Mutations in a nanobody directed against a bacterial cupin

The site on this bacterial cupin posed a mixed chemical problem. Aromatic and aliphatic side chains lay beside glutamates and accessible backbone groups, so a binder had to cover nonpolar surface while leaving the nearby polar groups with partners or with water. The binder was a 120-residue nanobody (VHH). All structures and binding outcomes given here came from computation, and none from measurement.

Target sequence: MKKITVKRLEDEELCKRGIFSWPIWEKEVSKFSWIYSEEEACYIVDGKATVTPLDGQHAISVSSGDYVVFPAGLECIWEIHEAIKKHFNFE

Starting nanobody sequence: QVQLQESGGGLVQPGGSLRLSCAASGSITRNNIMGWYRQTPGNQRELVATITSGGSTKYADSLKGRFTISRENAENTVYLQMNSLKPEDTAIYYCKYSYLDPGGNQISYWGQGTQVTVSS

In silico complex, binder last:
């Protein structure tokens, strides 16, 4: 099982990867559980959230500008503190 | 529900070309990812290529340069142009349509598959 990765990519790398042509997903302030059947890569355009894995890994915070990869099989709790807008793609 | 209709498979000689098509219909979402996967007997399906509704593409490393994925204006039809075909490309090729629902769940639909056979 892969760990959640978070990084900041340079604008050139974001363009090279075509991230701004990835589909958009949006969600208001809320709290919900999430199960990843496939690996998901996303780029956070706006918002703030805390993601808490159910497998004992430390919770992570994500916010505008973060590039985040969620491994297949991850179960977690999302708590959105500011409405999220993200680009996403599946692996 | 989304329905996928694949076509374009068949028998071809090594070095030849084929163009696969997959038309999606039903409850089509604005934000989606379509792609092609392939499977040989006894093995897991493996990625061939994906293309997002916004036009971003991804290819399996071993296939880059030989295969090209594209989609039409309606975002409902995806194509796979396969050039310089080799016997190891013989497989059932499956179309996939995927998206995130409003709750964030990953939803996928698969086509029934089209056979590609590369042999002399």
């Amino acid at each position: 099982m892969k760990k959640i990765t978070v990084k900041r990519l340079e604008d050139e790398e974001l363009c090279k990867r075509g991230i701004f042509s990835w589909p958009i997903w949006e969600k208001e302030v809320s709290k919900f559980s999430w199960i990843y059947s496939e690996e998901e890569a996303c780029y956070i355009v706006d918002g703030k959230a805390t993601v808490t894995p159910l497998d004992g890994q430390h919770a992570i915070s994500v916010s505008s500008g973060d590039y985040v990869v969620f491994p297949a099989g991850l179960e977690c709790i999302w708590e959105i503190h500011e409405a999220i807008k993200k680009h996403f793609n599946f692996e | 529900q989304v329905q996928l209709q694949e076509s374009g498979g068949g028998l071809v000689q090594p070095g030849g070309s084929l163009r696969l098509s997959c038309a999606a219909s039903g409850s089509i979402t604005r934000n989606n990812i379509m792609g092609w996967y392939r499977q040989t007997p006894g093995n897991q399906r493996e990625l061939v290529a994906t293309i997002t509704s916004g036009g971003s593409t991804k290819y399996a490393d071993s296939l880059k340069g030989r295969f090209t994925i594209s989609r039409e204006n309606a975002e409902n039809t995806v194509y796979l142009q396969m050039n310089s075909l080799k016997p190891e490309d013989t497989a059932i090729y499956y179309c996939k349509y995927s998206y995130l629902d409003p709750g964030g769940n990953q939803i996928s639909y698969w086509g029934q598959g089209t056979q590609v056979t590369v042999s002399s």

Residues are numbered sequentially along each chain, without an antibody numbering scheme. In the starting model, CDR1 and CDR2 met the target's Ser21–Ile24 segment, with CDR1 also reaching target Phe88–Phe90. CDR3 extended across target Trp25, Trp34 and Tyr36 to Glu38 and Glu40. All mutations were in the nanobody. Each mutant was built on and compared with the baseline, the leading design at that point, which was initially the starting sequence.

Mutant 1. Gly54→Thr in CDR2 was paired with Ser108→Lys in CDR3. The backbone of Gly54 had hydrogen-bonded to target Ser21, and Ser108 had hydrogen-bonded to target Glu38. The modelled interaction became much weaker, and the baseline was kept. The mutant could not be placed reliably on the target. A β-branched residue may have strained the loop at position 54, but a contribution from the lysine could not be excluded.

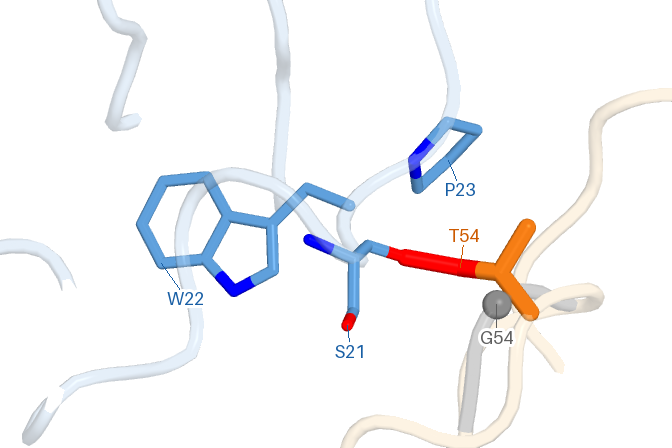
Gly54→Thr near target Ser21, Trp22 and Pro23, with the old side chain in gray, the new one in orange and target residues in blue, as in all close-ups. Throughout, dashed lines are the polar contacts of just the one model drawn; the text goes by what most predictions agree on, which may be fewer bonds.

Mutant 2. Asn31→Met in CDR1 accompanied Ser56→Ala in CDR2. Asn31 had rested against target Pro23 and Ile24 and hydrogen-bonded to the Ile24 backbone, while Ser56 had contacted target Ser21 and hydrogen-bonded to target Trp22. The mutant was predicted to bind more tightly and became the baseline. Met31 and Ala56 retained the packing but neither hydrogen bond. Nonpolar groups, which cost less to remove from water, may have suited these spots, although the two effects were not separated.

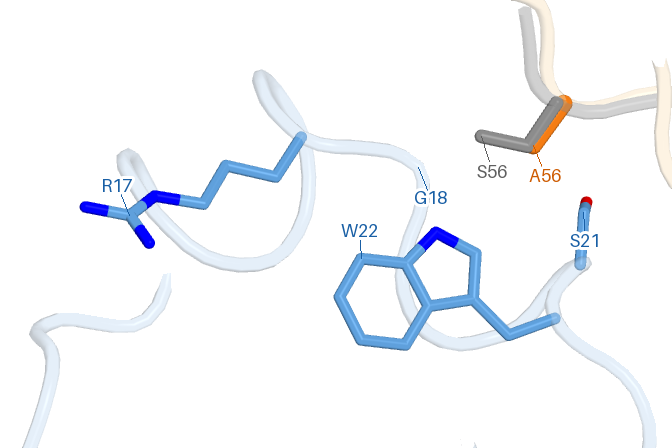
Ser56→Ala with target Arg17, Gly18, Ser21 and Trp22.

Mutant 3. Ile33→Leu in CDR1 was combined with Asp101→Asn in CDR3. Ile33 had sat among target Pro23, Phe88, Asn89 and Phe90, and the Asp101 backbone had hydrogen-bonded to target Trp25. The pair was computed to be highly unfavorable and was dropped. No dependable binding geometry emerged. Both mutations were conservative, suggesting that either the exact branching at position 33 or the charge at position 101 mattered.

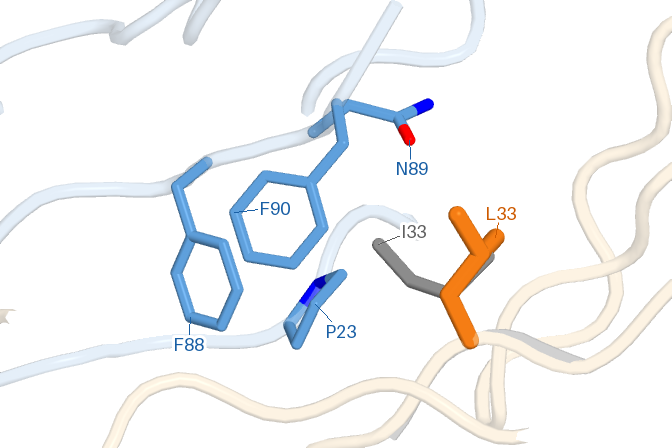
Ile33→Leu among target Pro23, Phe88, Asn89 and Phe90, with the two designs superimposed.

Mutant 4. The mutations were Met31→Glu in CDR1 and Thr57→Ile in CDR2. Met31 had lain against target Pro23 and Ile24, whereas Thr57 had made no persistent contact with the target. The modelled interface improved greatly, and both mutations entered the baseline. Glu31 preserved the packing and restored a hydrogen bond to the target Ile24 backbone, plausibly combining a nonpolar stem with a well-placed acceptor. Ile57 also stayed clear of the target, so any contribution from it was probably indirect.

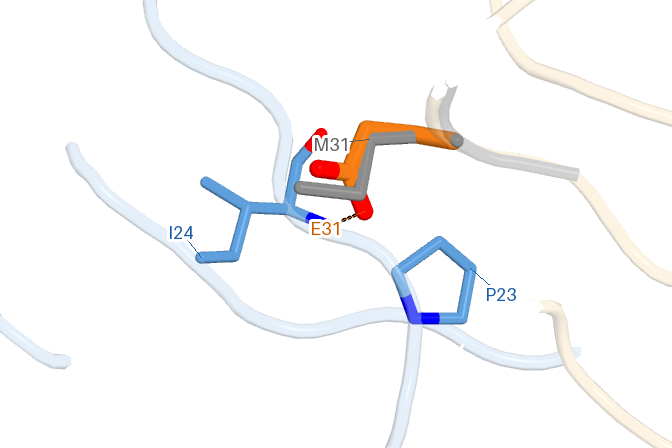
Met31→Glu beside target Pro23 and Ile24.

Mutant 5. Tyr99→Phe and Pro102→Ile both fell in CDR3. Tyr99 had only grazed target Phe88 and Phe90, and Pro102 had been similarly peripheral to target Trp25 and Lys27. Predicted binding was essentially unchanged, so the baseline stood. The new residues remained just as marginal, which suggested that neither the tyrosine hydroxyl nor the proline ring was essential.

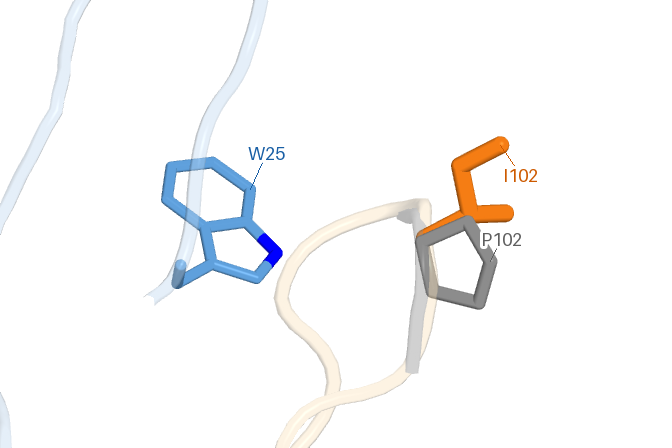
Pro102→Ile near target Trp25.

Mutant 6. Gly54→Thr was tested with Pro102→Asp. Gly54 had hydrogen-bonded through its backbone to target Ser21, and Pro102 had lightly brushed target Trp25 and Lys27. The mutations were predicted to destabilize the complex severely and were not retained. Thr54 contacted Ser21 and bonded to its backbone, and the Asp102 backbone bonded to Lys27, but nanobody Thr52 lost its packing against target Trp22. The contacts did not readily explain so large a decline. Its recurrence after mutant 1 cast suspicion on Thr54, without isolating it.

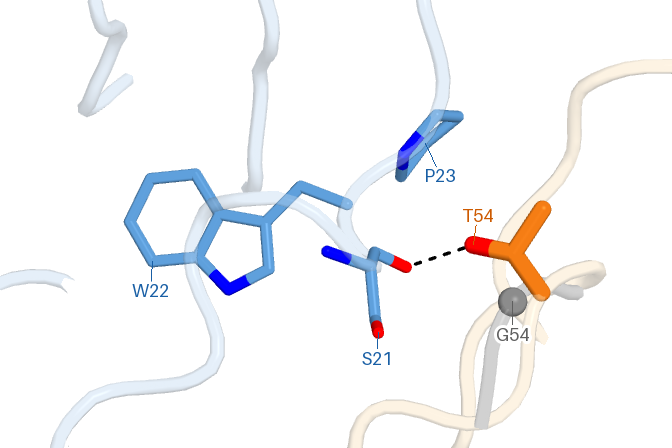
Gly54→Thr alongside target Ser21, Trp22 and Pro23.

Mutant 7. Two glycines were replaced, by Gly54→Arg in CDR2 and Gly104→Ser in CDR3. Their backbones had hydrogen-bonded to target Ser21 and Trp34, respectively. The modelled interaction grew stronger, and this mutant became the baseline. Arg54 lay against target Ser21 and Ile24, Ser104 only skimmed Trp34, and nanobody Asn105 gained a hydrogen bond to the target Ile35 backbone. Both glycine bonds disappeared, as did the contact of nanobody Thr52 with target Trp22 and the bond from nanobody Asp101 to target Trp25. The reach of arginine, an adjustment of CDR3, or both may have outweighed these losses.

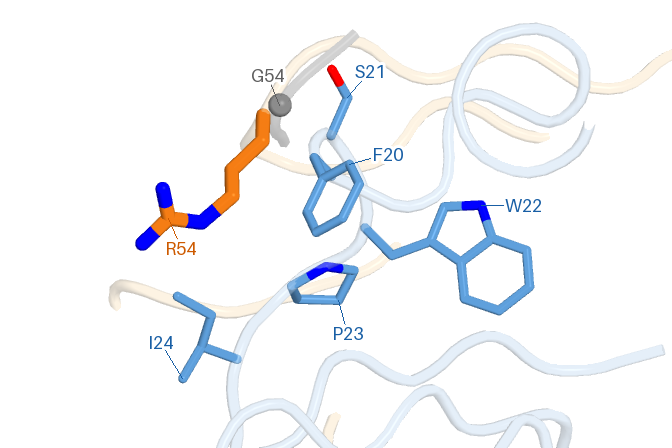
Gly54→Arg with the target segment from Phe20 to Ile24.

Mutant 8. Asn32→Phe in CDR1 was joined by Thr52→Arg in CDR2. Asn32 had scarcely reached target Pro23, while Thr52 had rested on it and hydrogen-bonded to the target Ser21 backbone. The mutant was predicted to bind far more weakly and was set aside. Phe32 stayed peripheral. Arg52 kept the Pro23 contact and formed a hydrogen bond with target Asn89 and a salt bridge with target Glu91, but lost the Ser21 bond. Elsewhere, nanobody Tyr37 bonded to the Glu91 backbone, Arg54 met target Trp22, and Asn105 released target Ile35. The added contacts may not have repaid the lost backbone bonds and the cost of accommodating larger side chains.

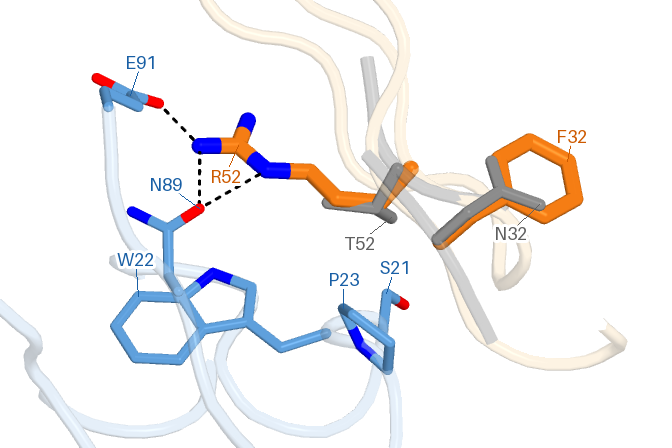
Thr52→Arg and Asn32→Phe with target Ser21, Trp22, Pro23, Asn89 and Glu91.

Mutant 9. Thr52→Pro in CDR2 was made together with Ser98→Asp in CDR3. Thr52 had engaged target Pro23 and the Ser21 backbone, and Ser98 had abutted target Phe90. The modelled interface deteriorated sharply, leaving the baseline in place. The position of the nanobody became uncertain. Proline lacks the threonine hydroxyl and restricts the backbone, while aspartate would bring a negative charge to an aromatic face near target Glu38. Either could have been responsible.

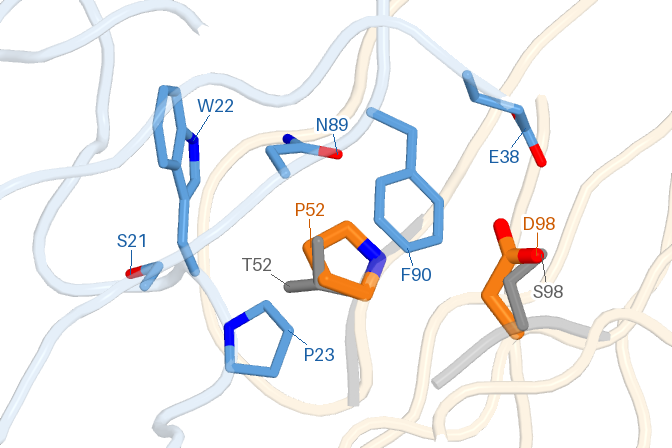
Thr52→Pro and Ser98→Asp with target Ser21, Pro23, Glu38 and Phe90, with the two designs superimposed.

Mutant 10. Ser53→Leu and Ala56→Thr enlarged two CDR2 residues. Ser53 had been at the fringe of target Pro23, and Ala56 had contacted target Ser21. These mutations were computed to be strongly unfavorable and were discarded. No well-defined complex was obtained. Crowding in the turn was a possible cause, though it could not be assigned to one position.

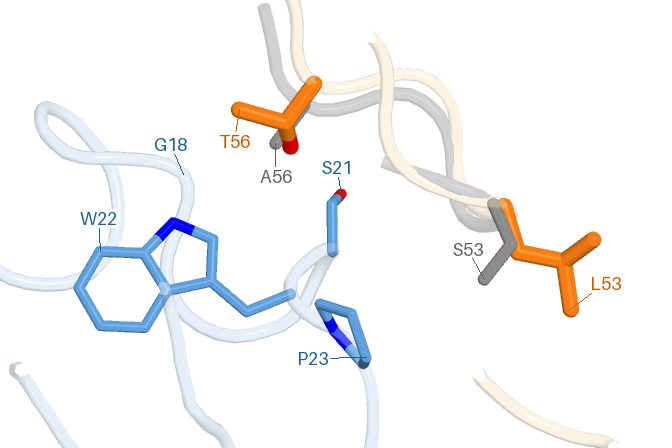
Ala56→Thr and Ser53→Leu near target Gly18, Ser21, Trp22 and Pro23.

Mutant 11. Leu100→Phe and Asp101→Tyr introduced adjacent aromatic rings into CDR3. Leu100 had nestled among target Trp25, Glu40, Phe88 and Phe90, whereas Asp101 had made only glancing contact with target Trp25 and Trp34. A large destabilization of the complex was predicted, and the baseline was retained. The model gave no trustworthy arrangement of the chains. The hollow that held leucine may have been too small for phenylalanine, or the loop may have depended on its aspartate.

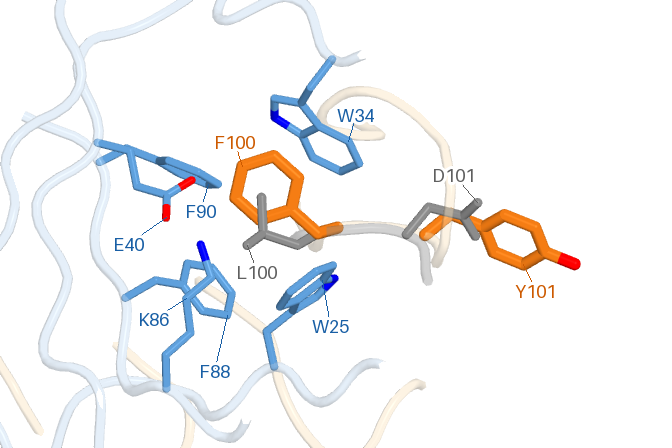
Leu100→Phe and Asp101→Tyr with target Trp25, Trp34, Glu40, Lys86, Phe88 and Phe90.

Mutant 12. Ile33→Tyr in CDR1 was coupled with Lys96→His in CDR3. Ile33 had contacted target Pro23 and Phe88–Phe90, and Lys96 had formed a salt bridge with target Glu38. The modelled interaction weakened greatly, and neither mutation was kept. The binding mode was left unresolved. Tyrosine may have overfilled the space occupied by isoleucine, and histidine, shorter than lysine and mostly neutral, would be a poor partner for Glu38.

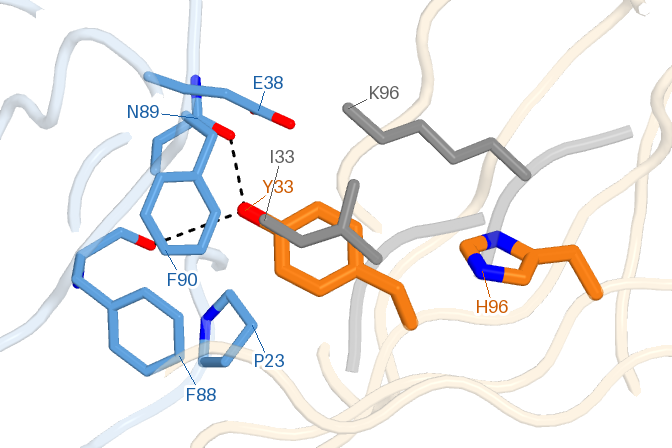
Ile33→Tyr and Lys96→His with target Pro23, Glu38, Phe88, Asn89 and Phe90.

Mutant 13. Ser98→Gly and Pro102→Ala trimmed CDR3. Ser98 had leaned on target Phe90, and in this baseline the Pro102 backbone had hydrogen-bonded to target Lys27. The computed interaction was about as strong as before, and the baseline did not change. Gly98 made little contact with Phe90, while Ala102 kept the Lys27 bond, which needed no particular side chain. Nanobody Asp101 regained its backbone bond to target Trp25, and Ser108 lost its bond to target Glu38. These small changes may have offset one another.

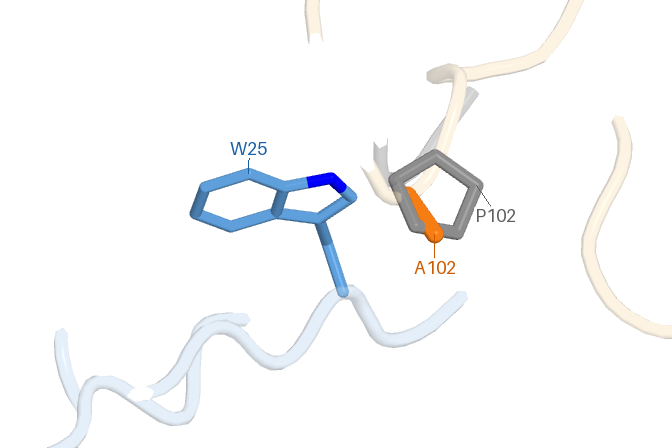
Pro102→Ala near target Trp25.

Mutant 14. Lys58→Phe in CDR2 came with Tyr99→Leu in CDR3. Lys58 had formed a salt bridge with target Glu91, and Tyr99 had bordered target Phe88 and Phe90. Much weaker binding was predicted, so the mutant was not adopted. The nanobody took up a different position, with Phe58 against target Lys31, Leu54 and Ile77, and Leu99 lacking any lasting target contact. The salt bridge may have helped fix the original orientation, although loss of the aromatic ring at position 99 could also have contributed.

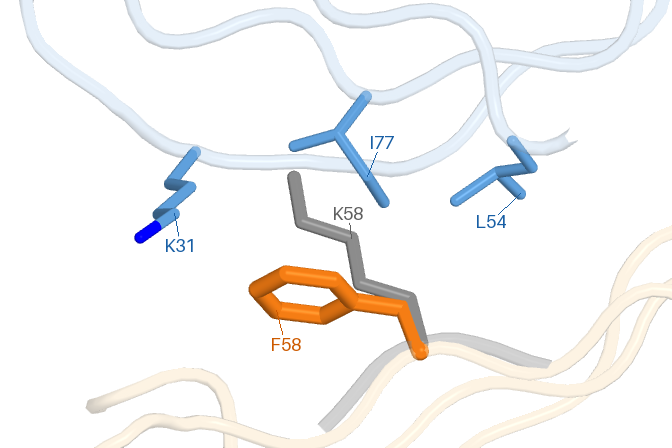
Lys58→Phe with target Lys31, Leu54 and Ile77, with the two designs superimposed.

Mutant 15. Ile33→Met in CDR1 was paired with Gln106→Tyr in CDR3. Ile33 had bridged target Pro23 and Phe88–Phe90. Gln106 had contacted target Tyr36, Glu38 and Phe90, hydrogen-bonding to target Ser37 and Glu40 and to the backbone of Ser37 and Glu38. The modelled interface deteriorated markedly, and the baseline remained. The mutant found no credible placement. Tyrosine probably could not reproduce the network made by an amide that both donates and accepts hydrogen bonds, and flexible methionine may have fitted less well than isoleucine.

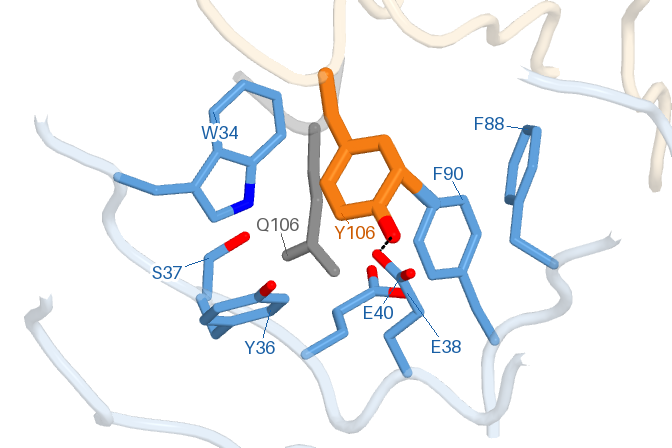
Gln106→Tyr with target Trp34, Tyr36, Ser37, Glu38, Glu40, Phe88 and Phe90.

Mutant 16. Arg54→Lys in CDR2 and Asp101→Glu in CDR3 both conserved charge. Arg54 had spanned target Ser21 and Ile24, while Asp101 had lain at the edge of target Trp25 and Trp34. The combination was computed to be very unfavorable and was not carried forward. Lys54 reached Ser21 but not Ile24, Glu101 remained marginal, and nanobody Pro102 lost its backbone bond to target Lys27. Charge alone thus seemed insufficient: the flat guanidinium group, the length of aspartate, or both may have mattered.

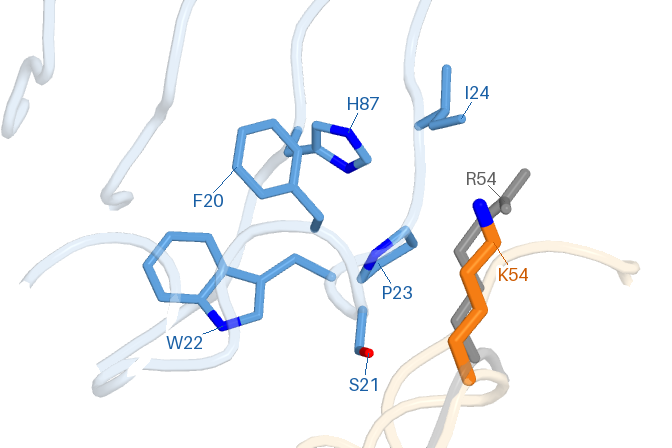
Arg54→Lys with target Phe20 to Ile24 and His87.

Mutant 17. Arg54→Leu was combined with Ser98→Asp. Arg54 had lain across target Ser21 and Ile24, and Ser98 against target Phe90. The mutations were predicted to destabilize the complex greatly and were dropped. No reliable docking geometry resulted. The resemblance to mutant 9 was consistent with a poorly tolerated carboxylate at position 98, but leucine also lacked the reach of arginine.

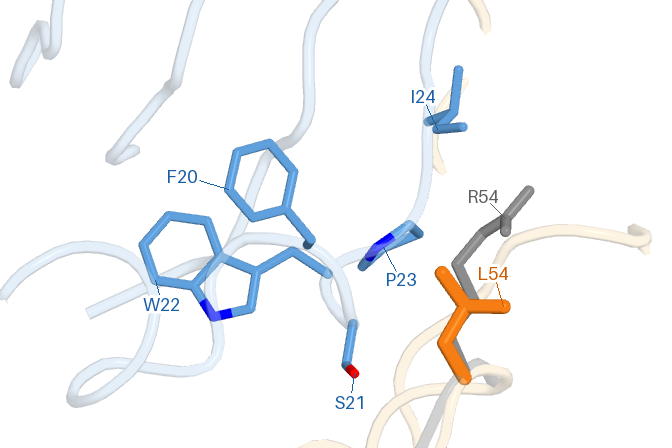
Arg54→Leu near target Phe20 to Ile24, with the two designs superimposed.

Mutant 18. Ser53→Gly and Arg54→Phe altered neighbors in CDR2. Ser53 had just brushed target Pro23, and Arg54 had contacted target Ser21 and Ile24. The modelled interaction was far weaker, and the baseline was kept. Gly53 had no sustained target contact, and Phe54 met only Ser21. In CDR3, Ser104 settled against target Phe32 and Trp34, while Asn105 lost its bond to the target Ile35 backbone. Loss of the Ile24 contact, as in mutant 16, or a more flexible turn may have accounted for the decline.

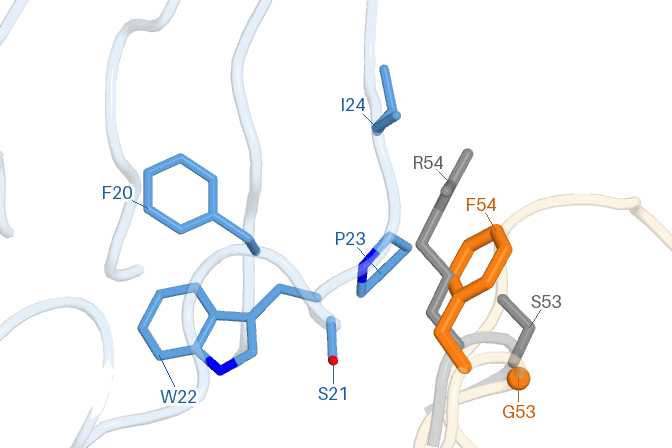
Arg54→Phe and Ser53→Gly with target Phe20 to Ile24.

The best design overall was mutant 7, which was predicted to bind far more tightly than the starting nanobody, with a confidently modelled interface. Relative to the start, it carried Asn31→Glu, Gly54→Arg, Ser56→Ala, Thr57→Ile and Gly104→Ser.

Final nanobody sequence: QVQLQESGGGLVQPGGSLRLSCAASGSITRENIMGWYRQTPGNQRELVATITSRGAIKYADSLKGRFTISRENAENTVYLQMNSLKPEDTAIYYCKYSYLDPGSNQISYWGQGTQVTVSS

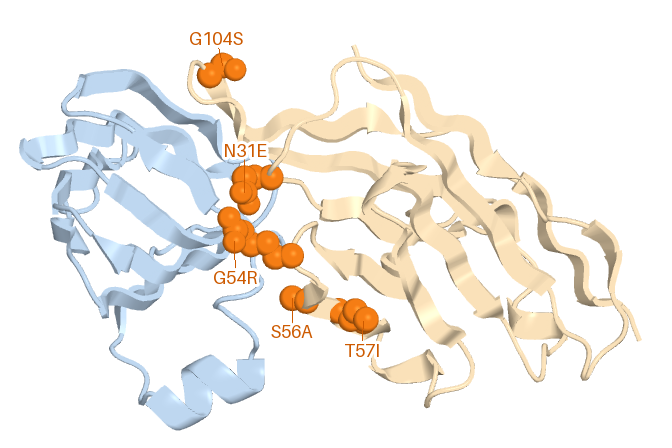
The final complex, with the target in pale blue, the nanobody in pale orange and the side chains that differ from the start as orange spheres.

Because mutations were always made in pairs, the preferences of individual positions remained inferences. At the center of the site, the predictions favored aliphatic side chains of the original size and shape: nanobody Ile33 against target Pro23, Phe88 and Phe90, and Leu100 against target Trp25 and the same phenylalanines. Around these, they favored Lys58 and Lys96 as partners for target Glu91 and Glu38, and the amide of Gln106 beside target Ser37, Glu38 and Glu40. Along the target's Ser21–Ile24 segment, the preferred designs combined packing with hydrogen bonds to the target backbone through Glu31 and Thr52, and had a long arginine at position 54 and a small alanine at position 56.

The predictions disfavored mutants with aromatic residues at nanobody positions 33, 100 or 106, with aspartate at 98, with threonine, lysine, leucine or phenylalanine at 54, or without one of the salt-bridging lysines. Every mutant that replaced Asp101 also fared poorly, despite that residue's slight contact with the target. Phenylalanine at 99, glycine at 98, and alanine or isoleucine at 102 were tolerated without benefit. Overall, the predictions favored keeping the close-fitting center and its polar anchors intact and refining the rim.